The nanobody in this post covers a two-part surface on a bacterial DUF3291 domain-containing protein. One part is a helical stretch with small greasy side chains, a glutamate and a phenylalanine; the other is a loop with charged and polar residues. Every structure and effect here comes from a prediction model, and real binding may differ.

The target: MESDAARWELAQVNIARLLEPLDSPRLAGFVAELEPLNALADAAPGFRWRLQDEDGDATAIRAFDWDAGTSAGVIVNLTVWASVEALAAFAFSGHHRAVMRRRREWFEPMREAYLALWWVPAGHRPTTAEAEERVQHLRAHGPTPRAFTLRDQFPQPGLPDALPTVSDDWKCPA

The starting nanobody: DVQLVESGGGLVQPGGSLRLSCAASESSFGRKMMAWYRQGPGEQRELVAVILNSGWSGYADSVKGRFTISRDNAKNMVYLLMSNLRPEDTAVYYCNRDEGTPWGQGTQVTVSS

Folding the sequences together gives this model.
Amino acid sequence: MESDAARWELAQVNIARLLEPLDSPRLAGFVAELEPLNALADAAPGFRWRLQDEDGDATAIRAFDWDAGTSAGVIVNLTVWASVEALAAFAFSGHHRAVMRRRREWFEPMREAYLALWWVPAGHRPTTAEAEERVQHLRAHGPTPRAFTLRDQFPQPGLPDALPTVSDDWKCPA
Amino acid sequence: DVQLVESGGGLVQPGGSLRLSCAASESSFGRKMMAWYRQGPGEQRELVAVILNSGWSGYADSVKGRFTISRDNAKNMVYLLMSNLRPEDTAVYYCNRDEGTPWGQGTQVTVSS
Repeated sequence: MESDAARWELAQVNIARLLEPLDSPRLAGFVAELEPLNALADAAPGFRWRLQDEDGDATAIRAFDWDAGTSAGVIVNLTVWASVEALAAFAFSGHHRAVMRRRREWFEPMREAYLALWWVPAGHRPTTAEAEERVQHLRAHGPTPRAFTLRDQFPQPGLPDALPTVSDDWKCPA
Repeated sequence: DVQLVESGGGLVQPGGSLRLSCAASESSFGRKMMAWYRQGPGEQRELVAVILNSGWSGYADSVKGRFTISRDNAKNMVYLLMSNLRPEDTAVYYCNRDEGTPWGQGTQVTVSS
């Protein structure tokens, strides 16, 4: 069934609040890991796209300013993957996990949701505004088909349910 | 309000096998990612294996080919079958959803002659 493999892809966003400005000595270890991690993601099976500027990373891209609090700013990682399994294989890789174990050196702990997943049509490149809405939705409602997490996953949308023609079968029919 | 209870640990000789169990009380268990972690003496806790709700599984390099994670969603159970055990596998093993959730008491595995 070749058509089913190309219909939907997984968008992922995660954010972090900086303890200090990116150019500070405290953040040097994080900055040093950006190129290696992005290269690993770029080469990962099932990787599709990541948000980046002309320098090849997303650190200069401003988004989530409403969630910065008193921090030195918000770092945004926004990616698209072929599947939840492709993202999981990358996220749980030894190198990625080794870098993430150091996150408290660089970032504030966050009590609210800081990672969201959602399905997008194949080829879609999510914007930061789209990602902001999905994180806000996840925080307001918990995991749903519109925005979810690796811990509480939802399947991609069904193929035949693009538009109802006679009735709204998406709701509980009487 | 999820409770995770690990069991099945024990003393085993090198080359032996054990099967660890993790019982969950959560009714929505079938949608959850689950994982096994371990912590050896004086070491940091490390991820051993992960299983998604789909059954997809991933393993740390140190256990790949020797350990198998599986799940039984009807019973709300996750398992870790450990084969060809080595002294370096000695640790307290924990079942968890990710590193950010509260840890249970774990189950001790000791591989020793």

Residues are numbered sequentially along each chain, without an antibody numbering scheme. Replacements are always in the nanobody, and each mutant is built from and compared with the running best, initially the starting design.

The first mutant changes L to V at position 52 and N to L at position 53, in CDR2, where the old residues rest against the target's E85 and Q153, respectively. It is predicted to bind much more weakly. The model finds no reliable placement for it, and either replacement could be responsible.

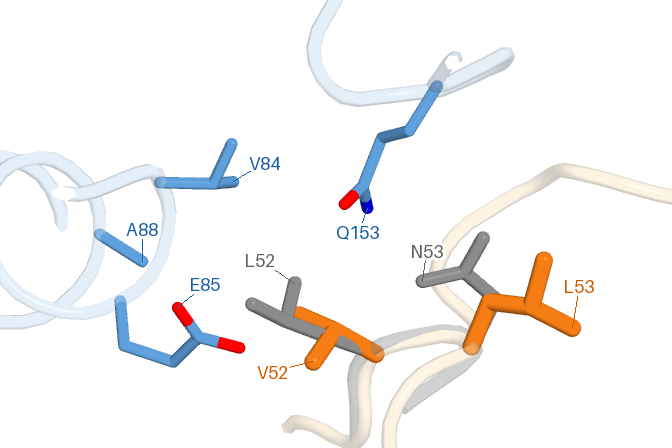
L to V at position 52 and N to L at position 53, overlaid on the earlier pose near E85 and Q153, with old side chains gray, new ones orange and target residues blue. Throughout, dashed lines are the polar contacts of just the one model drawn; a bond that most other predictions lack is treated as absent in the text.

Next come R to K at position 31, in CDR1, and S to G at position 54, in CDR2. R31 hydrogen-bonds backbone to backbone with the target's Q153, and S54 hydrogen-bonds to its E85. Predicted binding is far weaker, with an uncertain pose. Glycine may loosen the loop, but its effect cannot be separated from the lysine's.

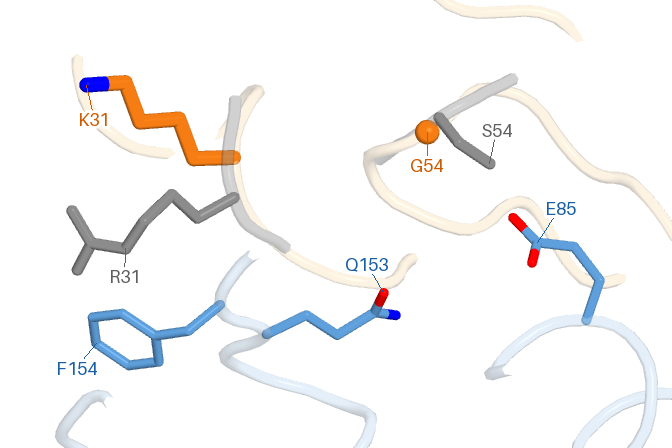
R to K at position 31 and S to G at position 54, with the target's E85, Q153 and F154.

Another pair, L to R at position 52 and S to T at position 54, alters residues that both meet the target's E85. This mutant is also predicted to bind much more weakly, and does not dock convincingly. A nearby glutamate evidently does not guarantee that arginine will help, though threonine may share the blame.

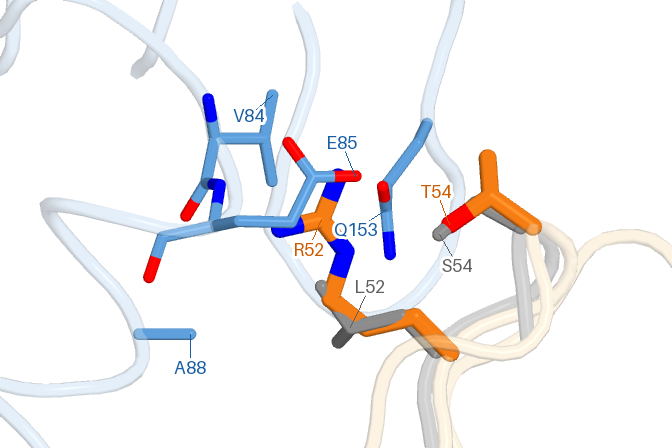
L to R at position 52 and S to T at position 54, overlaid on the earlier pose near V84, E85 and A88.

L to A at position 52 trims the side chain lying against the target's E85. The model expects far weaker binding and offers no dependable pose. As a lone replacement, it suggests that leucine's bulk fills space that a methyl group cannot.

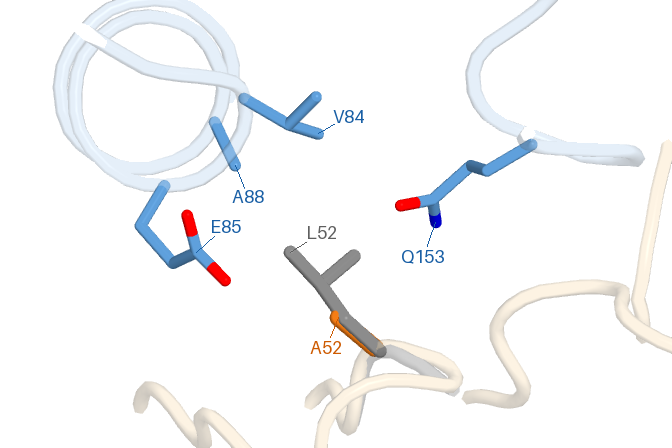
L to A at position 52, overlaid on the earlier pose near V84, E85 and A88.

In CDR3, D to N at position 98 replaces an aspartate that leans on the target's R151 and forms a salt bridge with it. The mutant is predicted to bind much more weakly, its position unresolved. Asparagine probably gives up the charge attraction without adding any packing in return.

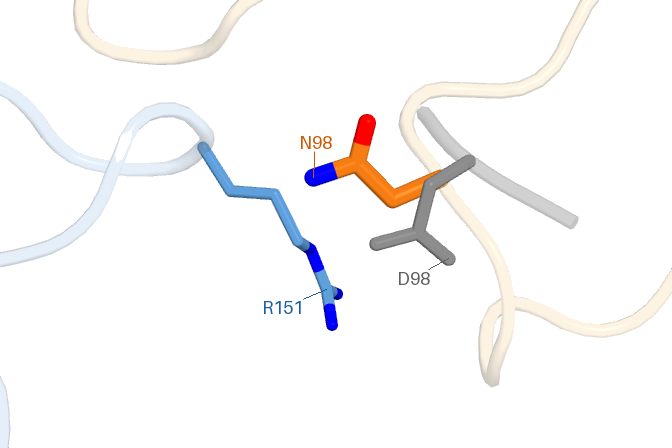
D to N at position 98, overlaid on the earlier pose beside R151.

R to P at position 31 and N to Y at position 53 change two neighbors of the target's Q153, one bonded through its backbone and one packed against it. Predicted binding is weaker, and no trustworthy pose emerges. Proline constrains the backbone and tyrosine needs room, so either could interfere.

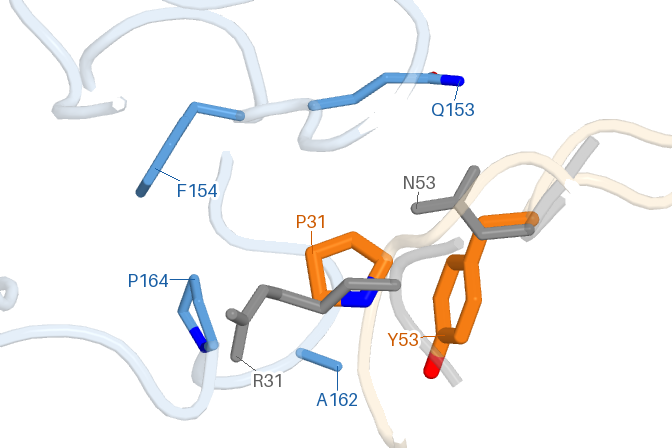
R to P at position 31 and N to Y at position 53, with the target's Q153 and F154.

K to F at position 32, in CDR1, comes with L to I at position 52. The lysine lies along the target's D152 in a salt bridge, while the leucine touches its E85. This mutant is expected to bind more weakly, again without a clear placement. The lost charge and isoleucine's different branching are both plausible causes.

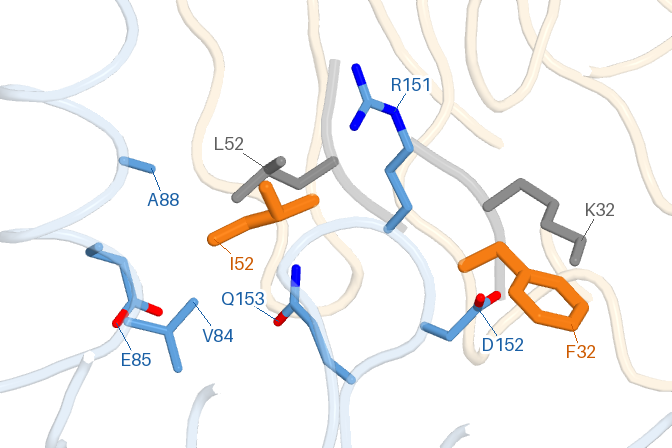
K to F at position 32 and L to I at position 52, with the target's D152, V84 and E85.

L to P at position 52 swaps the leucine beside the target's E85 for a ring. Much weaker binding is predicted, and the model cannot settle on a complex. Proline has less reach and may also distort CDR2.

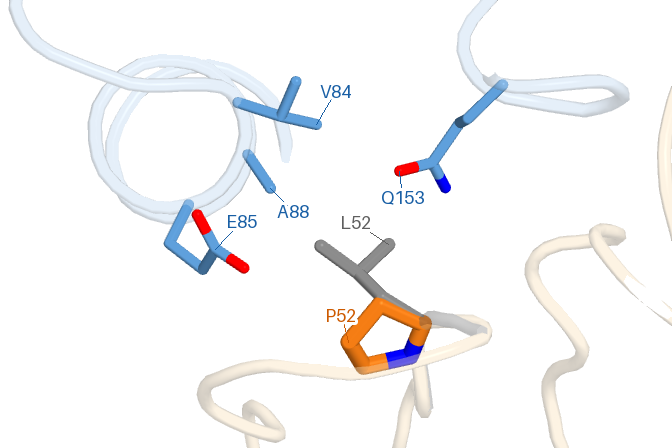
L to P at position 52, overlaid on the earlier pose near V84, E85 and A88.

V to Y at position 50 enlarges a CDR2 residue that sits against the target's F92. The mutant is predicted to bind far more weakly. With no credible pose to inspect, crowding in a space suited to valine is only a guess.

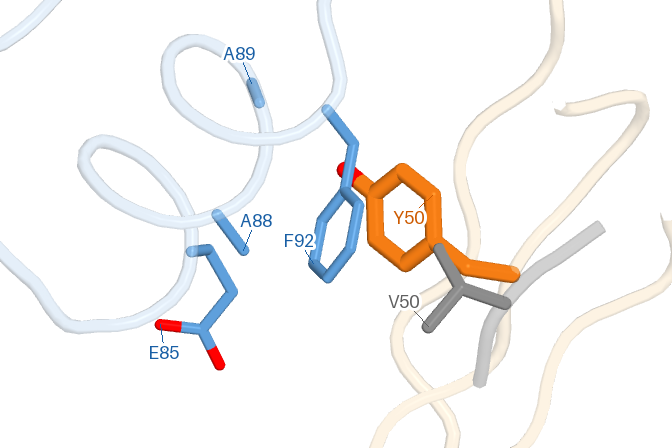
V to Y at position 50, with the target's A88, A89 and F92.

Back in CDR3, D to Y at position 98 joins T to I at position 101. The aspartate holds the salt bridge to the target's R151, which the threonine only grazes. This mutant is predicted to bind much more tightly and becomes the running best.

The nanobody shifts, and its Y98 packs against the target's F92, while I101 makes no lasting contact. Its L52 gains the target's V84, its E99 forms a backbone hydrogen bond to R151, and its N53 leaves Q153. Aromatic packing may more than repay the lost salt bridge, but neither replacement is tested alone, so the credit stays with the pair.

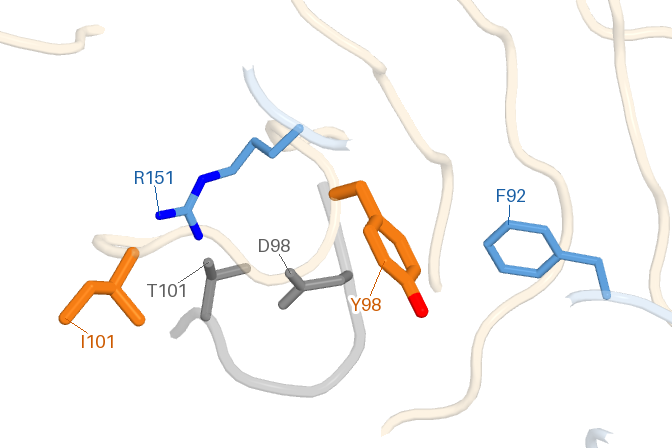
D to Y at position 98 and T to I at position 101, with the target's F92 and R151.

G to D at position 58 adds a side chain at a CDR2 site with no consistent target contact. The model expects tighter binding, and this replacement is carried forward too.

D58 only brushes the target's F92, which hardly explains the gain. The pose moves again: the nanobody's Y98 now also packs against the target's R151, while the nanobody's R97 and E99 lose their contacts with that arginine. The benefit may come indirectly from this reseating.

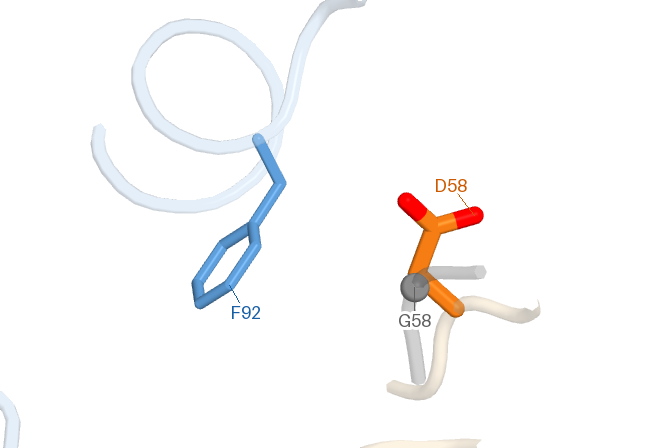
G to D at position 58, beside the target's F92.

K to R at position 32 and L to M at position 52 replace the salt-bridge partner of the target's D152 and the leucine now touching its V84 and E85. Binding is predicted to be weaker. Both new residues keep the same interactions, so the contacts do not explain the drop.

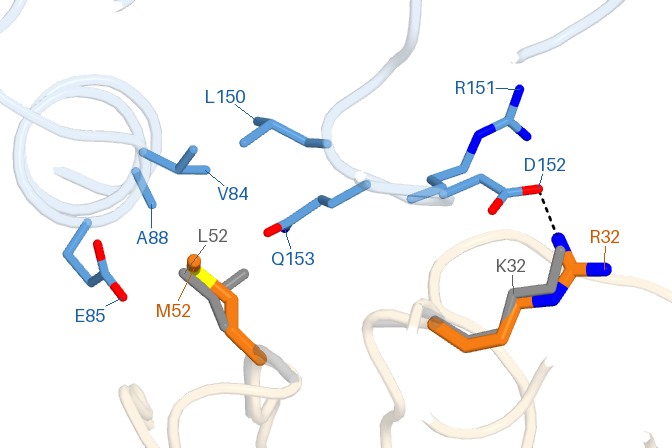
K to R at position 32 and L to M at position 52, with the target's D152, V84 and E85.

M to E at position 33 alters a CDR1 residue that nestles against the target's F92, L150 and R151 and shares a backbone hydrogen bond with R151. The mutant is predicted to bind much more weakly and has no well-defined pose. Burying a charge against phenylalanine and leucine is probably costly, even with an arginine nearby.

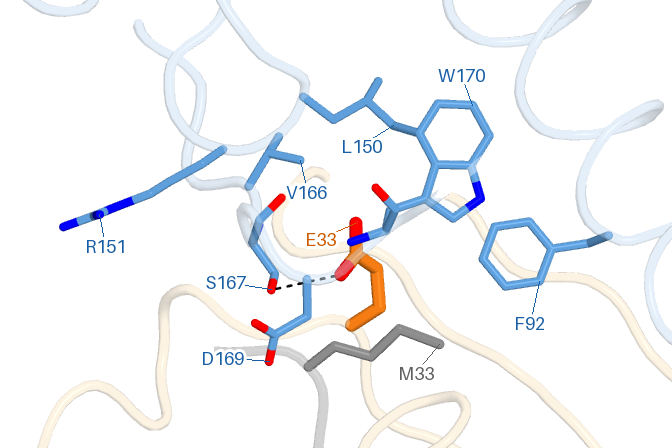
M to E at position 33, with the target's F92, L150 and R151.

R to P at position 31 returns, now with L to F at position 52. In the running best, R31 forms a salt bridge with the target's D152, keeps its backbone bond to Q153 and packs on Q153 and F154; L52 meets V84 and E85. The prediction is for far weaker binding.

P31 gives up those contacts and merely skims the target's R151, while F52 additionally reaches A88 and Q153. The nanobody's E99 regains its backbone bond to R151, but its S54 loses E85 and its Y98 loses R151. Either replacement could drive this rearrangement.

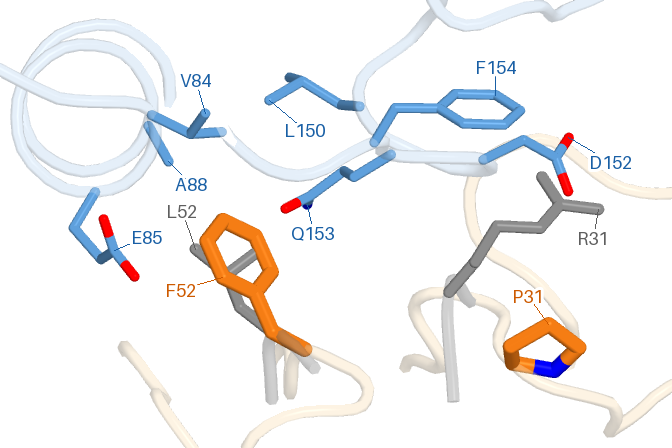
R to P at position 31 and L to F at position 52, with the target's E85, A88, D152 and Q153.

S to R at position 54 replaces the serine hydrogen-bonded to the target's E85. This mutant is predicted to bind about as tightly as the running best, which stays in place. The arginine makes only glancing contact with E85, suggesting that the serine's bond is dispensable in this design.

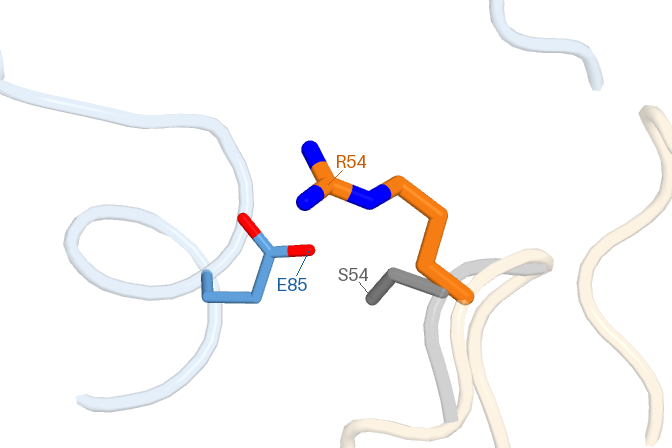
S to R at position 54, beside the target's E85.

L to F at position 52, on its own, enlarges the side chain resting on the target's V84 and E85. It is predicted to bind much more weakly. The ring adds contacts with the target's A88 and Q153, but the nanobody's R31 stops packing against Q153. The extra bulk may disturb the neighboring fit, and it is enough to do harm without the proline.

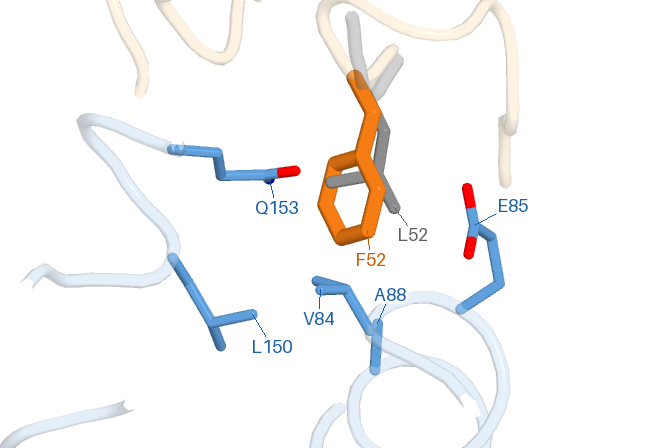
L to F at position 52, with the target's V84, E85, A88 and Q153.

The best design overall carries D to Y at position 98, T to I at position 101 and G to D at position 58. It is predicted to bind much more tightly than the start, with a confidently modelled interface.

Its sequence: DVQLVESGGGLVQPGGSLRLSCAASESSFGRKMMAWYRQGPGEQRELVAVILNSGWSDYADSVKGRFTISRDNAKNMVYLLMSNLRPEDTAVYYCNRYEGIPWGQGTQVTVSS

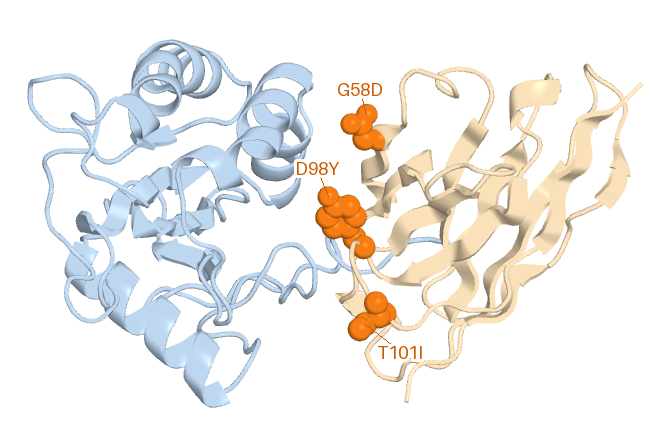
The final complex, with the target pale blue, the nanobody pale orange and the side chains that differ from the start as orange spheres.

For this target, the predictions favor surrounding F92 with greasy and aromatic side chains: the nanobody's M33, V50, W56 and Y98. W56, never varied, also covers the target's E85, A88 and A89. Along the target's loop, they favor keeping the nanobody's R31 and K32 against D152, and its backbone bonds from positions 31 and 33 to Q153 and R151. Leucine is preferred at position 52, against the target's V84 and E85, while position 54 accepts serine or arginine. I101 and D58 are worth retaining, though their roles are unclear.

The predictions argue against an acid at position 33, a bulky ring at position 50, asparagine at position 98, and shrinking or enlarging the leucine at position 52. A side chain that touches more of this target does not necessarily fit it better.